The target was the WGR domain-containing protein from Burkholderiaceae, and the binder was a 93-residue minibinder. All structures, binding effects and rankings in this document are computational predictions; none was measured in an experiment.

Target sequence: MIAVPPIDLKQGHVARWESTTRFYELRLFRDFFGSPVALRSWGQKDGTRIRTLQTILEADHECAPLFRLVIKRMRGRPYTLCKIC

Starting design: SDEDEEEEEAAEEKKGKNRVVVYENKGGIPEDEFIILIQLRPYARRKIKKYIKSGKKKEIIELLEKLLEYFKEKGMKNAVEVVEDLLEFARSA

Structure prediction before any mutation:
Amino acid sequence: MIAVPPIDLKQGHVARWESTTRFYELRLFRDFFGSPVALRSWGQKDGTRIRTLQTILEADHECAPLFRLVIKRMRGRPYTLCKIC
Amino acid sequence: SDEDEEEEEAAEEKKGKNRVVVYENKGGIPEDEFIILIQLRPYARRKIKKYIKSGKKKEIIELLEKLLEYFKEKGMKNAVEVVEDLLEFARSA
């Protein structure tokens, strides 16, 4: 079981999963307006067809549950965790 | 596939009541600038309205002016253009 790191929005967080040709990446950070934000990006590693889903959270405490949700979901997909910080 | 992952993510976010916007970088914009543009586009006008409604018009204009200077120093032409539009909006509101 992969544990969510302690949330630090000043540094931000990145978790990245990869398959042979594709990636899925989660970024958590505080945006320019002070809101906690999650960016989930996926697509081809060669840079084609990259899509990004922005989720603007209402409170900092929503970050850890979202992180856990993504980690749990990615266990069911054919990807390998390459980075988590 | 991309479509399956996008559909699954969007369906889950609807249940969470969070605002969800999907972006695609079709224009060849550098990735670091693209991430900045996501932060500035559809959400920023709503934030600016809230600041003005709260009596914080000066504060949001000062923030935008600092961002403009920063993006100009970094040579992020697309971000500069967007912030200039946001400043015009904020000053007119």

The starting design was modelled with three helices and one strand at the interface. Helix 1, rich in glutamate, lay across a basic and aromatic part of the target that included R22, W42, R51, R73 and R77. The binder's strand ran beside the target strand containing T52 and Q54, with V21 and Y23 pairing to it through backbone hydrogen bonds. Helix 2 met T52, Q54 and the loop residues F32 and F33, and helix 3 added I60, L63, L67 and F71 against the same two phenylalanines. Each variant below is compared with the parent, the best design up to that point.

### Variant 1: Y23->L, I36->T, I38->W

Y23, on the binder's strand, shared backbone hydrogen bonds with target T52. On helix 2, I36 lay against F32, while I38 touched T52 and Q54 and also hydrogen-bonded to Q54 through its backbone. This variant ranked lower than the parent, which was retained. The model gave no trustworthy placement for the edited binder, so no new contacts can be described. Threonine is more polar than isoleucine and may have suited the greasy F32 less well, but the three edits were not separated.

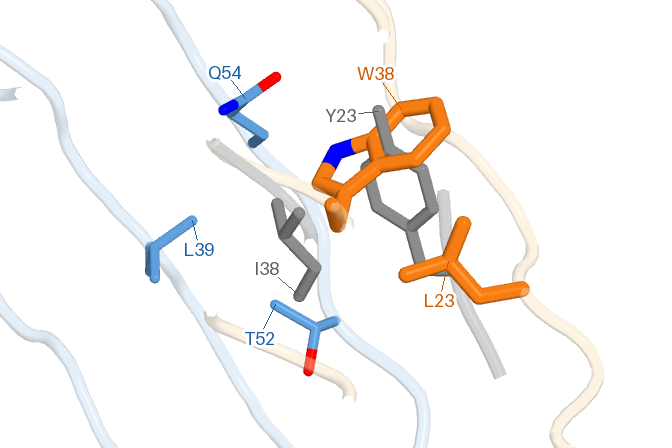
Close-up of Y23->L and I38->W near target residues L39, T52 and Q54, with the variant laid onto the earlier design's pose (old side chains gray, new ones orange, target residues blue). Only one of the repeated predictions is pictured each time, with dashes for its possible hydrogen bonds; the discussion ignores those that don't recur across predictions.

### Variant 2: E8->Y, I38->Q, K47->W

E8 on helix 1 formed a salt bridge with target R77. I38 held the T52 and Q54 contacts described above, and K47, further along helix 2, lay against F33 and hydrogen-bonded to S35. Predicted affinity fell, and the parent stayed in place. Again the model settled on no reliable pose. One plausible contribution was the loss of negative charge opposite R77, although any of the three edits could have been responsible.

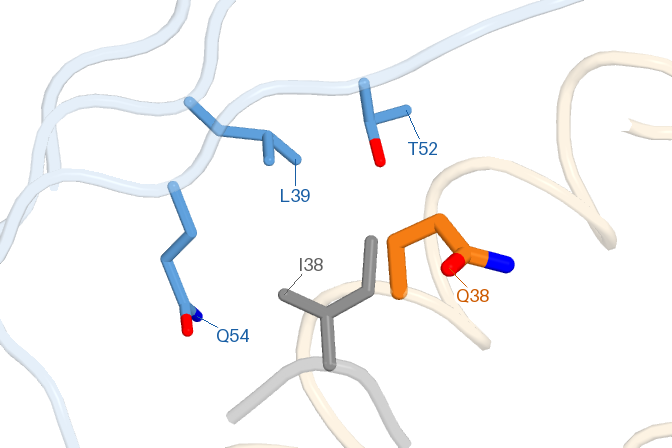
Close-up of I38->Q near target residues L39, T52 and Q54.

### Variant 3: F34->W

F34 sat on helix 2 and only grazed target T52. Replacing it with tryptophan, the sole edit here, came out ahead in the prediction, and W34 was carried forward. The new side chain lay against T52 and hydrogen-bonded to it. Tryptophan is larger than phenylalanine and can form a side-chain hydrogen bond, which probably explains the gain. Elsewhere, Q39 picked up contacts with D31 and F32, while E9 and E12 lost their contacts with L53 and L69.

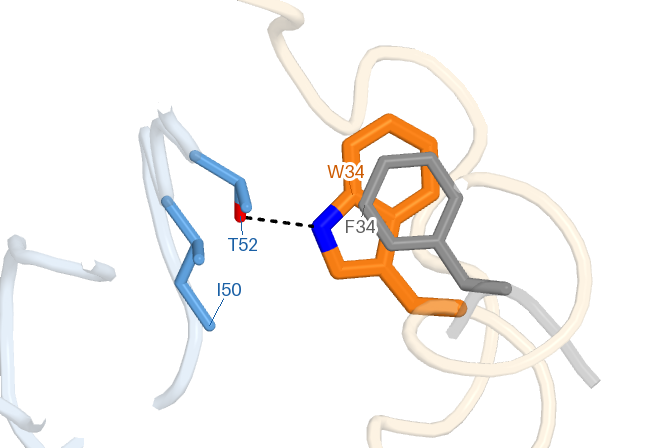
Close-up of F34->W near target residues I50 and T52.

### Variant 4: E5->Y, E12->Y, L63->V

E5 on helix 1 formed a salt bridge with target R22, lay against W42 and hydrogen-bonded to Y79. E12, on the same helix, paired with R73, and L63 on helix 3 rested on F33. The variant underperformed the parent in silico and was set aside. Y5 found contacts with Y24, W42, R77 and Y79, and Y12 moved onto L66 and L69, but V63 made only marginal contact with F32. Two acidic partners for target arginines had gone, which may have outweighed the new aromatic contacts.

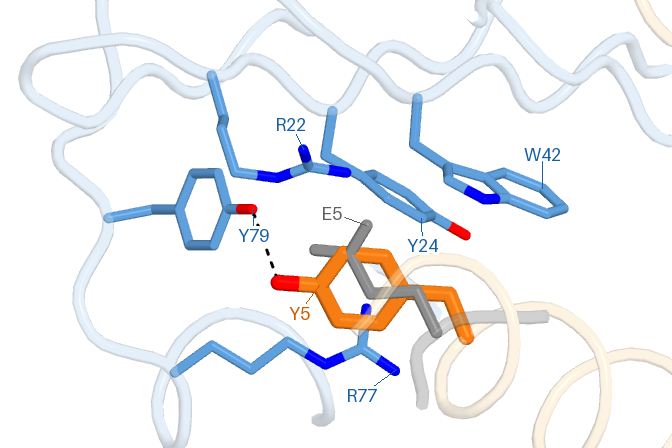
Close-up of E5->Y near target residues R22, Y24, W42, R77 and Y79.

### Variant 5: E7->A

E7 sat on helix 1 but had no lasting contact with the target in the parent. Trimming it to alanine left predicted affinity essentially unchanged, so the parent was kept. A7 had no lasting contact either, which fits the flat result.

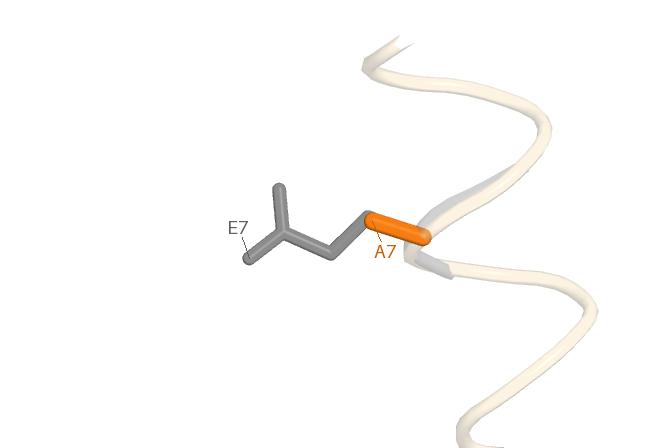
Close-up of E7->A, with no target residue close enough to be drawn.

### Variant 6: E12->D, W34->E, L40->V

E12 formed a salt bridge with target R73, W34 held its packing and hydrogen bond at T52, and L40 on helix 2 lay against F32. The combination was expected to reduce affinity by a large margin, and the parent was unchanged. No dependable pose emerged. W34->E replaced a large aromatic group with a charged one where the tryptophan had been favored on its own, so it is a reasonable suspect, though not an isolated one.

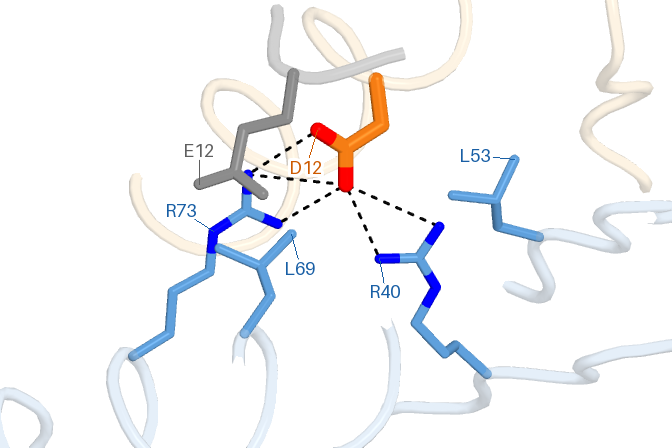
Close-up of E12->D near target residues R40, L53, L69 and R73.

### Variant 7: E6->F, V20->N, Y23->F

E6 on helix 1 lay against target W42 and formed a salt bridge with R51. V20, at the start of the binder's strand, made slight contact with L53, and Y23 paired with T52 through the backbone. Together the edits outperformed the parent in silico, and all three were carried forward. F6 spread over Y24, W42, R77 and Y79; N20 touched L53 and hydrogen-bonded to T55; F23 kept its backbone pairing and added contact with Q54. An aromatic side chain among aromatic neighbors probably helped, but the share owed to each edit is unknown.

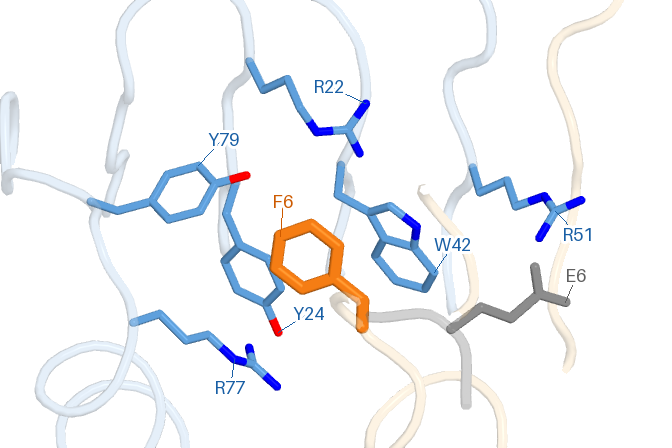
Close-up of E6->F near target residues R22, Y24, W42, R51, R77 and Y79.

### Variant 8: L40->N, L63->F, F71->I

All three edits fell on the greasy side of helices 2 and 3: L40 and F71 lay against target F32, and L63 against F33. Predicted affinity dropped sharply, and the parent stood. The binder shifted in its modelled pose. N40 hydrogen-bonded to Q54 instead of covering F32, F63 moved to F32, and I71 lost steady contact. W34 also lost its hydrogen bond to T52. Placing a polar asparagine in a hydrophobic contact may have contributed.

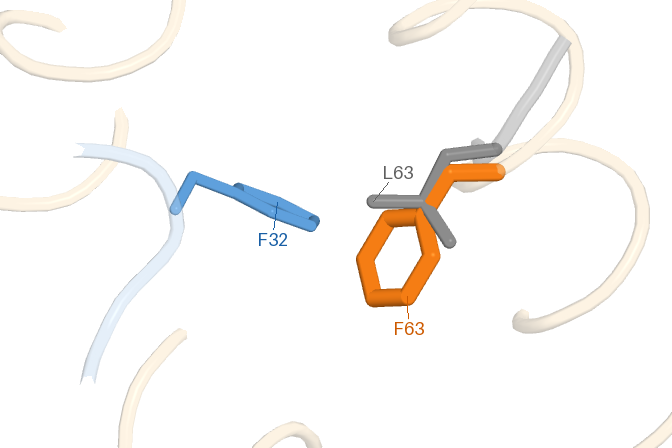
Close-up of L63->F near target residue F32, with the old binder laid onto the new pose.

### Variant 9: F6->D, N20->Q, F23->T

F6 covered target Y24, W42, R77 and Y79, N20 touched L53 and hydrogen-bonded to T55, and F23 combined backbone pairing to T52 with contact at Q54. The variant ranked much lower, leaving the parent as it was. D6 formed a salt bridge with R51 and a hydrogen bond to W42, Q20 kept its link to T55, and T23 kept only the backbone pairing. The likeliest loss was aromatic and hydrophobic contact, which the new polar interactions did not appear to repay.

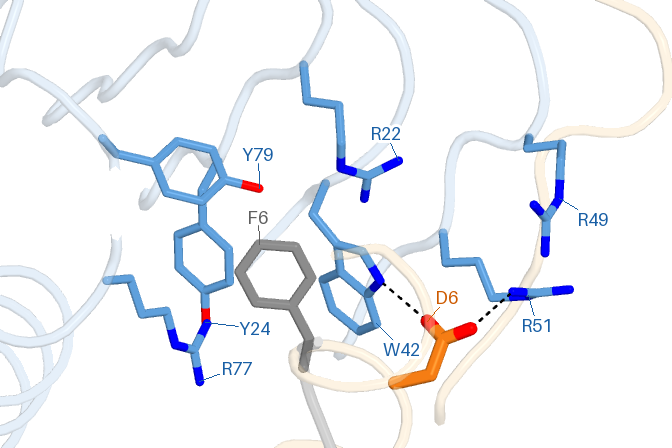
Close-up of F6->D near target residues R22, Y24, W42, R49, R51, R77 and Y79.

### Variant 10: D2->E, V21->M, Y43->N

D2, near the start of helix 1, had no lasting target contact in the parent. V21 paired with target Q54 through the backbone, and Y43 on helix 2 hydrogen-bonded to S35 and lay against I56. This set was expected to enhance affinity, and all three edits entered the parent. E2 reached P78 and Y79, M21 preserved the backbone pairing, and nearby E3 gained a salt bridge with R22. N43 was left with only a faint touch on I56, so the contacts suggest a benefit at helix 1 rather than at position 43.

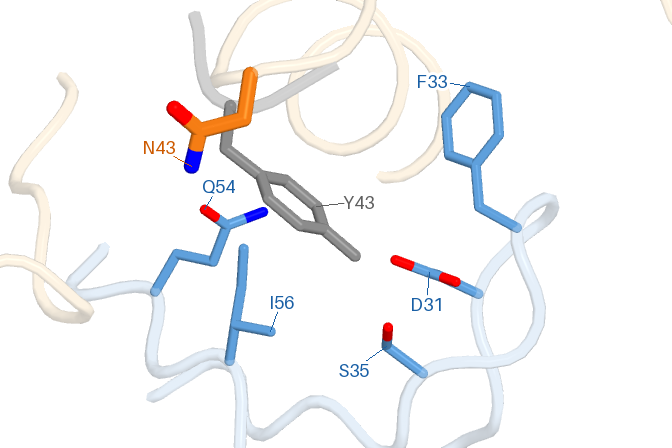
Close-up of Y43->N near target residues D31, F33, S35, Q54 and I56.

### Variant 11: E3->D, N25->K, E31->Y, P42->G

E3 paired with target R22, and N25, in the loop after the binder's strand, shared backbone hydrogen bonds with I50. E31 on helix 2 formed a salt bridge with R27 but sat close to the target's E25, a like charge. P42 had no lasting contact. The variant came out ahead in the prediction, and all four edits were carried forward. Y31 lay against F23, E25, S41 and I50 and hydrogen-bonded to E25 and S41. K25 kept the backbone pairing and reached the backbone of G47, while D3 held R22. Removing the repulsion at E25 was a likely benefit, though not one tested alone.

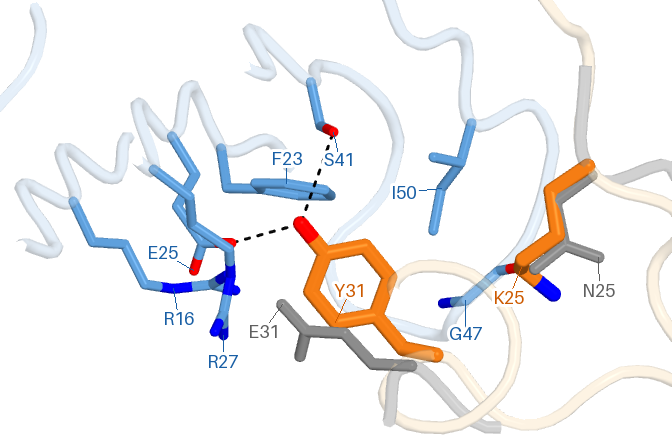
Close-up of E31->Y and N25->K near target residues R16, F23, E25, R27, S41, G47 and I50.

### Variant 12: E5->Y, E7->Q, K47->Y

In this parent E5 formed a salt bridge with target R77, and E7 now touched W42 and paired with R51. K47 formed a salt bridge with D31, lay against F33 and hydrogen-bonded to S35. The prediction put the variant level with the parent, which remained. Y5 lay against R77 and P78 and hydrogen-bonded to R77 through its backbone; Q7 lost steady contact; Y47 kept only F33. N43 gained a hydrogen bond to D31. New contacts may have offset the lost charge pairs.

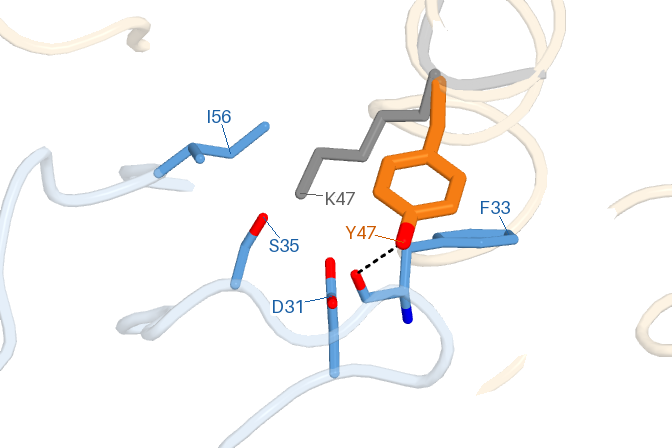
Close-up of K47->Y near target residues D31, F33, S35 and I56.

### Variant 13: E9->T, Q39->G, L40->F, F71->Y

E9 on helix 1 formed salt bridges with target R73 and R77. Q39 on helix 2 lay against F29, D31 and F32 and hydrogen-bonded to the backbone of F32, which L40 and F71 also touched. The four edits together ranked far below the parent, which was kept. T9 turned to W42, G39 and Y71 had no lasting contacts, and F40 stayed on F32. Threonine carries no charge to pair with the arginines, and glycine has no side chain to replace glutamine's contacts; either loss could have mattered.

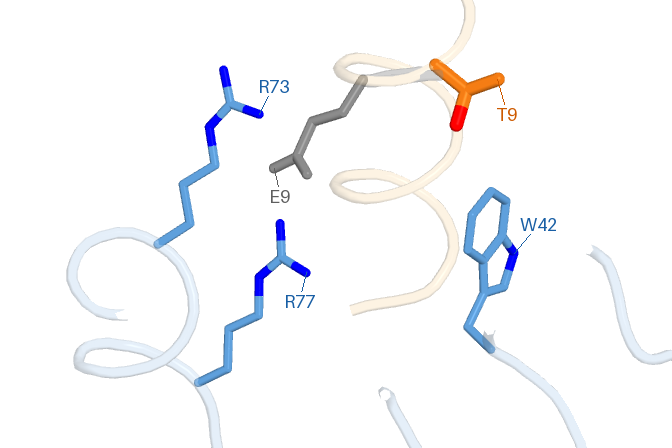
Close-up of E9->T near target residues W42, R73 and R77.

### Variant 14: R19->G, I36->V, I38->V

R19, in the loop before the binder's strand, paired with target I56 through the backbone, touched T55 and formed a salt bridge with E62. I36 lay against F32, and I38 against T52 and Q54, with its backbone bonded to Q54. Predicted affinity rose, and the three edits joined the parent. G19 kept only the backbone pairing. V36 stayed on F32, and V38 kept its earlier contacts while adding L39. Valine preserved the hydrophobic character of both helix positions, but the contacts do not show why losing the R19 side chain was tolerated.

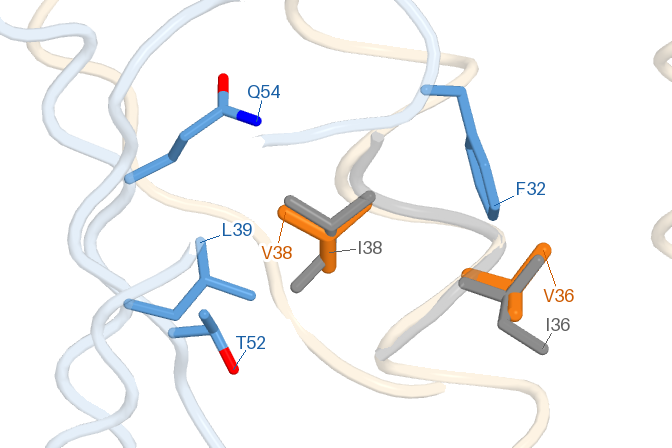
Close-up of I38->V and I36->V near target residues F32, L39, T52 and Q54.

### Variant 15: E7->A

This edit had been tried on an earlier parent, but E7 now hydrogen-bonded to target W42, lay against it and formed a salt bridge with R51. Even so, the variant was predicted to bind about as well as the parent, which was retained. A7 lost all of those contacts. E5 gained R22 and Y79, while E2 gave up P78 and Y79, so rearrangement along helix 1 may have balanced the loss.

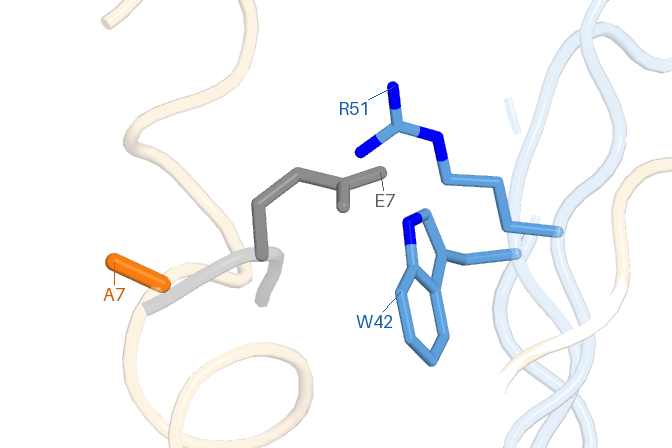
Close-up of E7->A near target residues W42 and R51.

### Variant 16: L40->M, L63->H, L67->N

L40 made slight contact with target F32 and F33, L63 lay against F33, and L67 against F32. The variant came out behind in the prediction, and the parent was unchanged. M40 and N67 both touched F32, and H63 hydrogen-bonded to its backbone, but V36 lost F32 and N43 lost its hydrogen bonds to D31 and S35. Two more polar side chains beside the phenylalanines probably suited this patch less well.

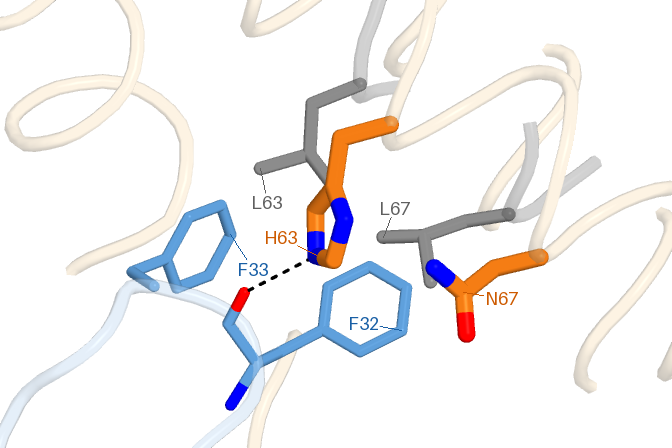
Close-up of L63->H and L67->N near target residues F32 and F33.

### The best design

The overall best was variant 14, which ranked far higher than the starting design in the prediction.

Final design: SEDDEFEEEAAEEKKGKNGNMVFEKKGGIPYDEWIVLVQLRGNARRKIKKYIKSGKKKEIIELLEKLLEYFKEKGMKNAVEVVEDLLEFARSA

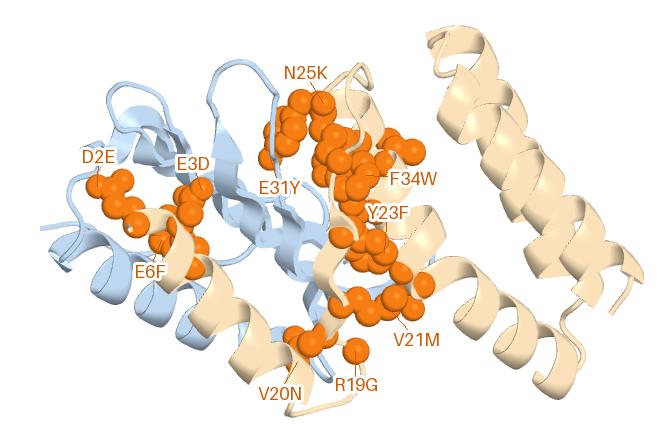
The whole final complex, with the target pale blue, the binder pale orange and the side chains that differ from the start shown as orange spheres.

### What this target favored

The clearest single lesson came from position 34, where tryptophan at target T52 was predicted to improve on phenylalanine without help from other edits. On helix 1, the predictions favored an aromatic side chain at position 6, among Y24, W42, R77 and Y79, flanked by acidic residues facing the target's arginines: D3 toward R22, and E9 toward R73 and R77. Not every acid mattered equally. E7->A was neutral twice, and E5->Y appeared in one losing and one neutral combination.

Along the binder's strand, backbone pairing with T52 and Q54 persisted through several side-chain changes. Phenylalanine at 23 and asparagine at 20 belonged to a favored set, whereas threonine and glutamine there belonged to a poor one.

On helix 2, valine at 36 and 38 was compatible with a gain, and tyrosine at 31, also part of a favored set, appeared better suited than glutamate beside the target's E25. Around F32 and F33, the safest reading was to keep L40, L63, L67 and F71: every combination that altered any of them ranked lower, though none was tested alone. The predictions therefore advised against polar groups in that greasy patch, acidic groups near E25, and the loss of several arginine partners at once.